Side-chain preferences of a minibinder against a Ruminobacter DUF1845 protein

A phenylalanine projects from a helix of the target, a DUF1845 domain-containing protein from Ruminobacter, into the middle of the binding site. Other nonpolar side chains surround it, with lysine, arginine and glutamate toward the rim. The binder is a helical minibinder of 66 residues. All structures and effects on binding are computed rather than measured, and may be mistaken.

Target sequence: MTDERNDNDVKEITELSAHELPESEDGGISVTREAVISAKGKNRGSYSGGPVRGGLRQYYELVLLSAEASNIAGRMLSGTMWSIHRLSVLLFFRQDSLSENEFVSVRDGLYRITHTSREFYAELCSVRKKIADRRLDSLLENVSLSSGFRRRMAVKSPMEKEFLVCLTNFDRLIVLYEFFWVNNLYNAFSCRSRIKKLKNKMTDVCAQILAIRHRLDRSGE

Starting binder sequence: SSKEFEIQFFVDQTELTLGHLKEGPPPVFRFWLNAALQNLKKYPIEDVMAHVDNEDVREVVIYELG

Backbone model:
């Protein structure tokens, strides 16, 4: 029943992204109202009732400077991104295909992305403040960092962008802890311990998403 | 109850997506913002507003659900 309509939905989503280019000229509250107005009624055919299926895109320039982040990305990035998109579609548009336990499992996996991203950002801000307080910013500016991983990532949902931000925050934390270690500003054991904990948190986010997606595939959908 | 968890999730998705839109509103995030708000329309506005602590989210929920 839904097969032909799903193909039409992809085309409609593609057309929506081509036609929905707001002219942001005001800030604050008017931007918020304009975003809602643009989403609701600017293109009547854009919301013909079909589910979203991989049509709309934004691009994110992913640059990873650390070996640790590049390694995680090389192993887990593509599968995790694809799984985040699929889980997002299920949660927003196909909740009826999920049991209550499956719904909670998917929601918790997506929440973990947001929670981990916020934790990394807060720690990154704290570490950057310590660098500024100790007047080390000129030393950091003089450090030459070679990019080990650069990719233009297609982003089809807000949670995919949040994951890429999370991975970027992780990468920057690793770089700063390595900066502290190389300049003898932190005990090497403390830096290595914190790096290991950060790697485990980043890997656990990816692993949880992949595991949820695998379990949903095996339940015979 | 799954009602409270669903409300909280889509309120949080609205906040996240509005944050991304402040960086230059891409068409894809406007679509997902509307999807989050449509999921919230299933519930009385007072139940939704009990979960809202962000000013921008409050304004959007009032506009869409009010």
């Amino acid at each position: 029943m839904t097969d032909e309509r799903n193909d039409n939905d992809v085309k409609e989503i593609t057309e929506l992204s081509a036609h929905e280019l707001p002219e942001s000229e005001d800030g604050g509250i008017s931007v918020t109202r304009e975003a809602v107005i643009s989403a609701k009624g600017k293109n009547r055919g854009s919301y013909s009732g079909g589910p979203v299926r991989g049509g709309l895109r934004q691009y994110y320039e992913l640059v990873l400077l650390s070996a640790e982040a590049s390694n995680i990305a090389g192993r887990m990035l593509s599968g995790t991104m694809w799984s985040i998109h699929r889980l997002s579609v299920l949660l927003f548009f196909r909740q009826d295909s999920l049991s209550e336990n499956e719904f909670v499992s998917v929601r918790d996996g997506l929440y973990r992305i947001t929670h981990t991203s916020r934790e990394f950002y807060a720690e990154l801000c704290s570490v950057r403040k310590k660098i500024a307080d100790r007047r080390l910013d000129s030393l950091l500016e003089n450090v030459s960092l070679s990019s080990g991983f650069r990719r233009r990532m297609a982003v089809k949902s807000p949670m995919e962008k949040e994951f890429l931000v999370c991975l970027t925050n992780f990468d920057r934390l690793i770089v700063l802890y390595e900066f502290f270690w190389v300049n003898n500003l932190y005990n090497a054991f403390s830096c290595r311990s914190r790096i290991k904990k950060l790697k485990n948190k980043m890997t656990d986010v990816c692993a949880q998403i992949l595991a949820i997606r695998h379990r949903l595939d095996r339940s015979g959908e | 109850s799954s009602k409270e968890f669903e409300i909280q999730f889509f309120v949080d998705q609205t906040e996240l997506t509005l944050g991304h839109l402040k960086e230059g509103p891409p068409p894809v995030f406007r679509f997902w913002l509307n999807a989050a708000l449509q999921n919230l329309k299933k519930y009385p506005i007072e139940d939704v507003m009990a979960h809202v602590d962000n000013e921008d989210v409050r304004e959007v929920v009032i506009y869409e659900l009010g």

That phenylalanine, target F92, meets F9, F10 and Q13 of the binder's first helix and W32 and A35 of its second. Each variant below is made from the running best binder, initially the starting design, and compared with it.

E6R, in the first helix, is predicted to be beneficial and is carried forward. The glutamate only rests against target F103, whereas the arginine keeps that contact, hydrogen bonds to target Q95 and forms a salt bridge with target E100. A long, positive side chain probably suits this acidic edge better than another acid.

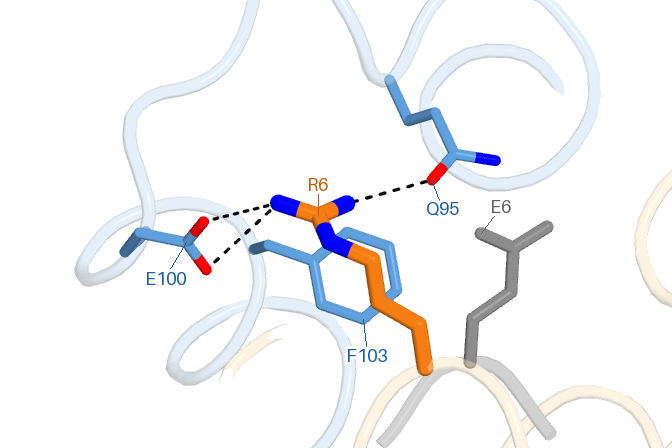
E6R beside target Q95, E100 and F103, with the old side chain gray, the new one orange and target residues blue. Throughout, dashed lines are the polar contacts of just the one model drawn; only those that persist from model to model count as bonds in the text.

With A36Y, in the second helix, predicted binding is weaker. Alanine only grazes target F92; tyrosine packs against it, but the binder moves and its L16 leaves target P158. The ring may need more room than this position offers.

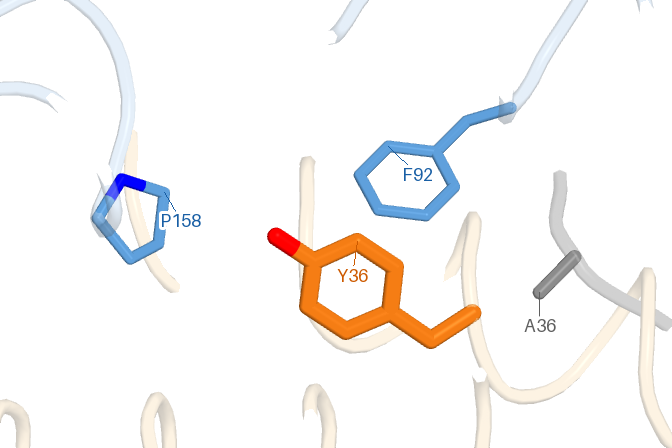
A36Y with target F92 and P158.

The pair F9E and H20I, both in the first helix, is disfavored by the calculation. Glutamate forms a salt bridge with target R107 but gives up the phenylalanine's contacts with target F92, L110 and Y111. Isoleucine stays against target P158 and K161 without histidine's hydrogen bond to the P158 backbone, and the pose changes. A charge in a nonpolar pocket is a plausible cost, although the two effects cannot be separated.

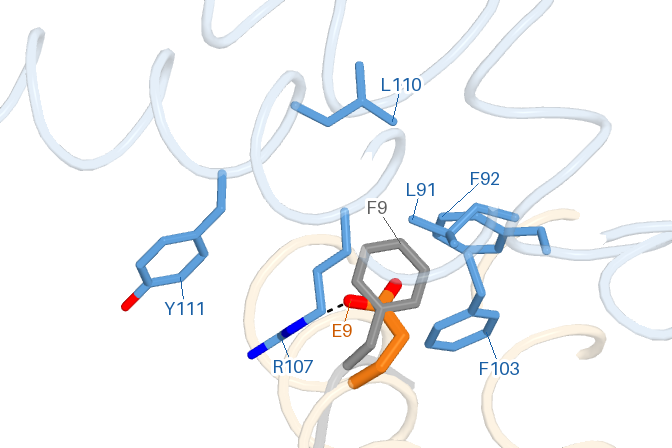
F9E among target L91, F92, F103, R107, L110 and Y111.

With H20F, computed binding goes up sharply, and this variant becomes the running best. Phenylalanine also forgoes the backbone hydrogen bond, but lies across target P158 and K161 and extends to E162. A larger, less polar ring appears to fit the proline and the hydrocarbon stems of its charged neighbors.

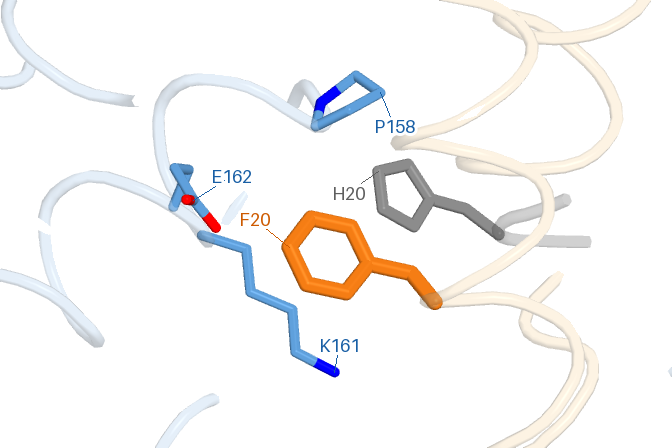
H20F with target P158, K161 and E162.

L16H, one helical turn away, leaves the design less likely to bind, by the model. Histidine retains leucine's contacts with target P158 and E162 and adds a hydrogen bond to E162, so the contacts alone do not explain the decline. Partly burying a polar ring may cost more than the bond returns.

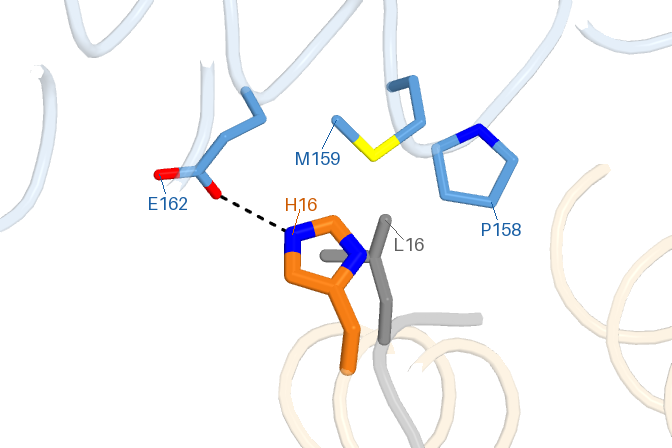
L16H near target P158, M159 and E162.

E23R, at the end of the binder's first helix, is predicted to be deleterious. The glutamate forms a salt bridge with target K161, while arginine finds no lasting partner, as might be expected near a like charge. Binder V60 and Y63 also lose touch with target V36 and I37.

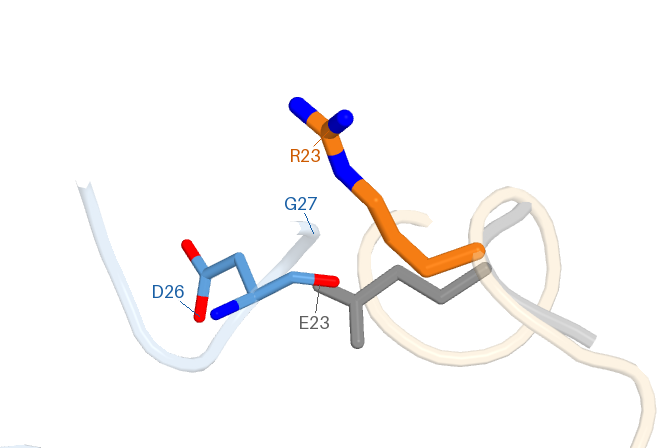
E23R near target D26 and G27, with the old binder superimposed on the new pose.

Combining Q8K with W32F makes predicted binding much weaker. No reliable pose emerges, so only the former contacts can be read. Binder Q8 merely brushes target Y111, whereas W32 nestles among target S88, V89, F92, F93, S157 and P158 and hydrogen bonds to the backbone of K156. Phenylalanine is smaller and lacks the indole NH, making W32F the likelier cause, though neither substitution is tested alone.

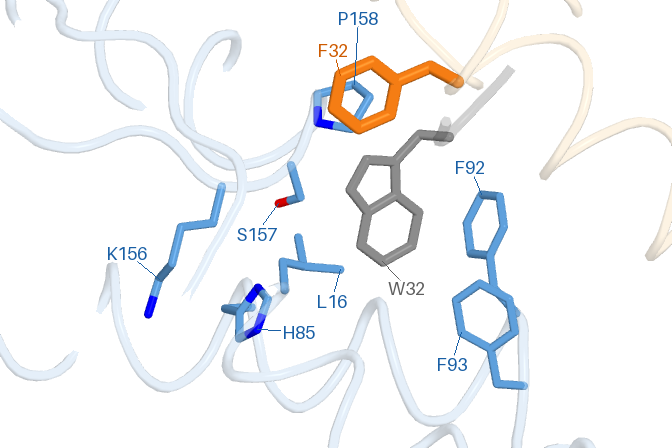
W32F placed on the earlier design's pose, near target residues including F92, F93, K156 and P158.

Computed binding goes down with L18Q, in the first helix. Leucine touches target T32, outside the central patch, and glutamine holds no steady contact. The binder shifts, separating its L16 from target E162 and its L33 and V60 from target V36, which suggests that the leucine helps to seat the helices.

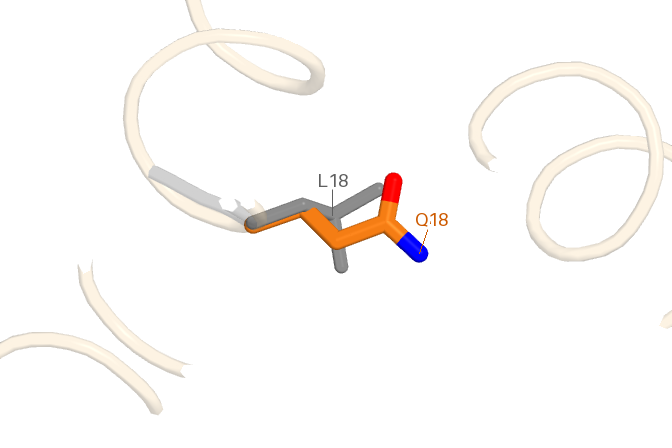
L18Q, with the old binder superimposed on the new pose and no target residue near enough to draw.

Together, P26S and Y63K are strongly favored by the calculation, and both pass into the running best. In the loop after the first helix, serine hydrogen bonds to target Q58, which proline only leaned on. In the fourth helix, lysine gives up tyrosine's contact with target I37. The binder resettles, bringing its S2 to target E100 and its V28 to Q58 while releasing target T32 and V36. The gain could come from the new bond or the new seating, and cannot be assigned to either substitution.

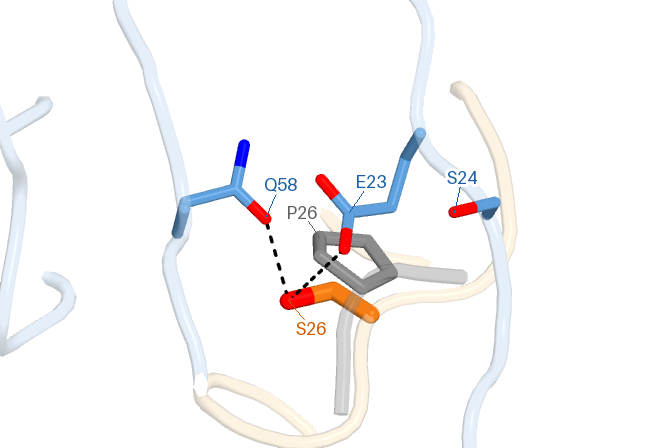
P26S near target E23, S24 and Q58, with the old binder superimposed on the new pose.

F5E with E23Q is predicted to be neutral, and neither is kept. At binder position 5, glutamate loses the ring's contact with target V104 but adds a salt bridge to target R107. At position 23, the salt bridge with target K161 becomes a hydrogen bond. The effects may cancel, or both may be small.

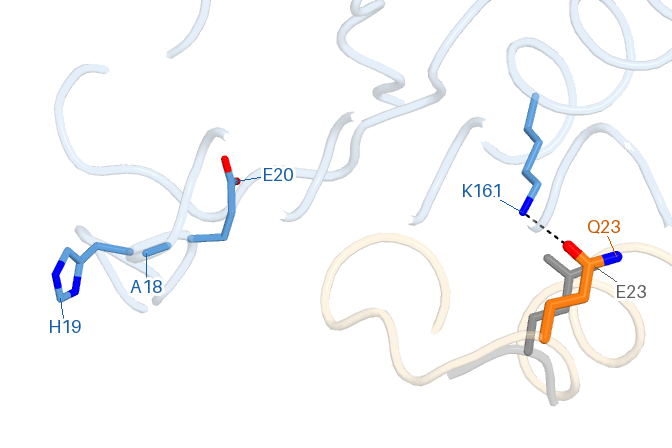
E23Q with target A18, H19, E20 and K161.

For F29R, in the second helix, predicted binding is weaker. Phenylalanine fills a niche lined by target Q58, V155, S157, P158 and K161. Arginine loses this packing and puts its positive charge near K161, both probably unfavorable. The pose also moves, drawing binder F20 away from target E162.

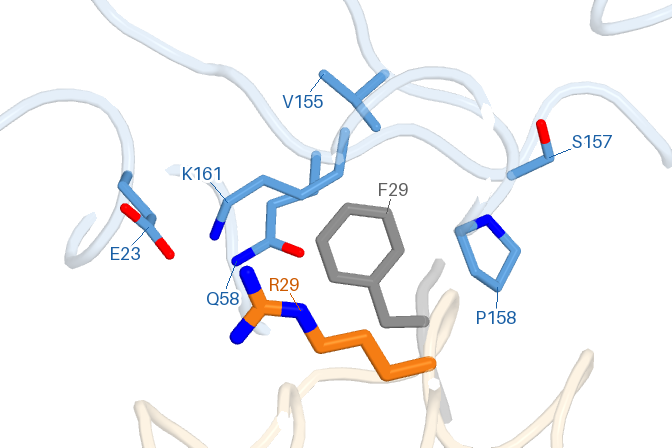
F29R among target E23, Q58, V155, S157, P158 and K161.

The variant carrying D12W and R30K leaves computed binding about level and is set aside. Tryptophan trades aspartate's hydrogen bond to target Y111 for broader packing against target L110, Y111, T114 and M159. However, the binder shifts, and its F5 and F9 lose target R107 and Y111, respectively, perhaps offsetting the added surface. Neither side chain at position 30 steadily engages the target.

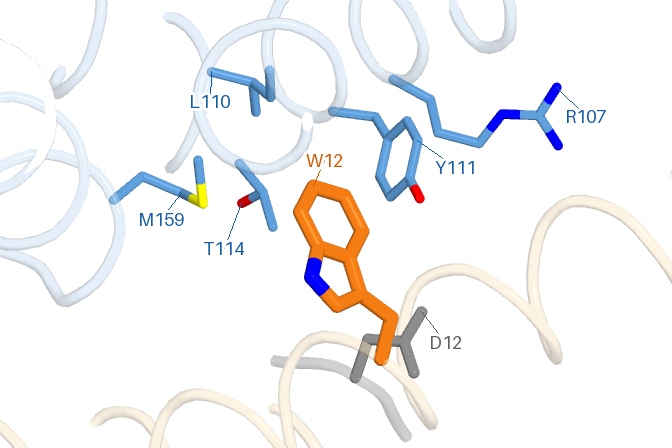
D12W with target R107, L110, Y111, T114 and M159.

F20Y is neither favored nor disfavored by the calculation, so phenylalanine stays. Tyrosine remains against target K161 and E162 and hydrogen bonds to the latter, but both it and binder L16 lose target P158. The shared six-membered ring seems to matter more than the hydroxyl.

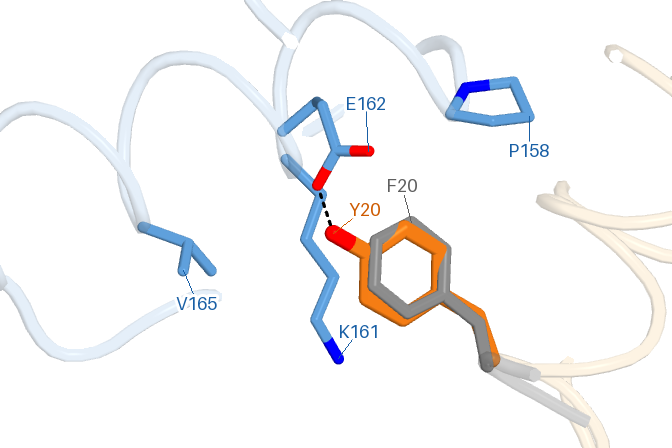
F20Y beside target P158, K161, E162 and V165.

With V28L, early in the second helix, the design is about as likely to bind, by the model, and valine is retained. Leucine keeps the contacts with target Q58 and K156 and adds L56, R57 and V155, while binder F29 loses target S157. Extra contact with these target loops apparently brings little net benefit.

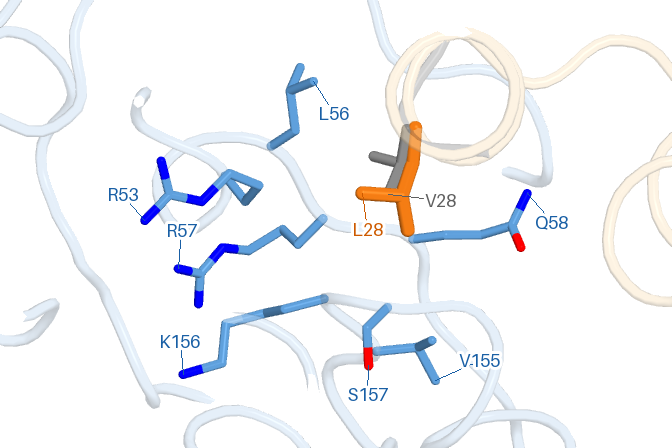
V28L near target residues including L56, R57, Q58, V155 and K156, with the old binder superimposed on the new pose.

F5Q leaves predicted binding essentially unchanged and is not adopted. Glutamine still lies along target R107 but does not reach V104 as phenylalanine does, and binder S2 loses its packing against target E100. An aromatic ring seems dispensable at this end of the first helix.

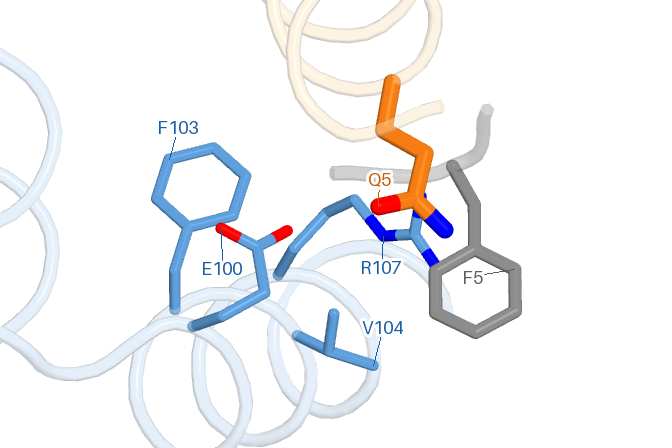
F5Q with target E100, F103, V104 and R107.

The best design overall carries E6R, H20F, P26S and Y63K. Its interface is modelled with confidence, and its predicted binding is much stronger than that of the starting design.

Final binder sequence: SSKEFRIQFFVDQTELTLGFLKEGPSPVFRFWLNAALQNLKKYPIEDVMAHVDNEDVREVVIKELG

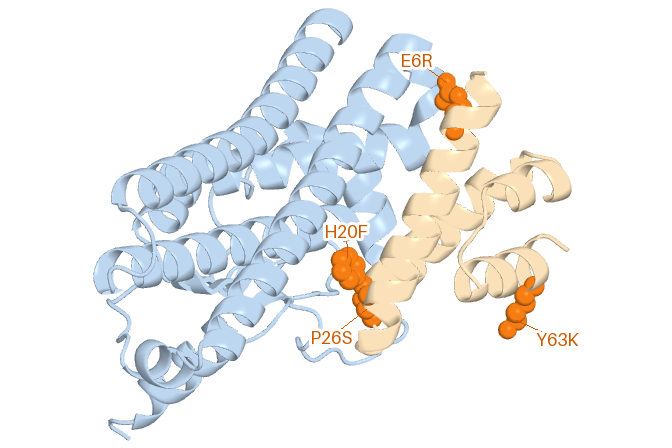
The final complex, with the target pale blue, the binder pale orange and side chains that differ from the start as orange spheres.

Against this target, the predictions favor a nonpolar, largely aromatic core. Binder F9 and W32 cover the patch around target F92, although the evidence for each comes from paired substitutions. Around target P158, the calculation prefers leucine at binder position 16, phenylalanine or tyrosine at 20, and phenylalanine at 29. At the rim it favors complementary polar groups: arginine at 6 near target Q95 and E100, and glutamate, or possibly glutamine, at 23 opposite target K161. Serine at 26, facing target Q58, is favored in combination with lysine at 63.

Binder positions 5 and 28 tolerate the alternatives tried, as do 12 and 30 when changed together, but added contact there yields no predicted gain. The predictions argue against polar or charged replacements for the core residues or for binder L18, a positive charge beside target K161, a bulky ring at binder position 36 and, probably, a smaller ring in place of W32.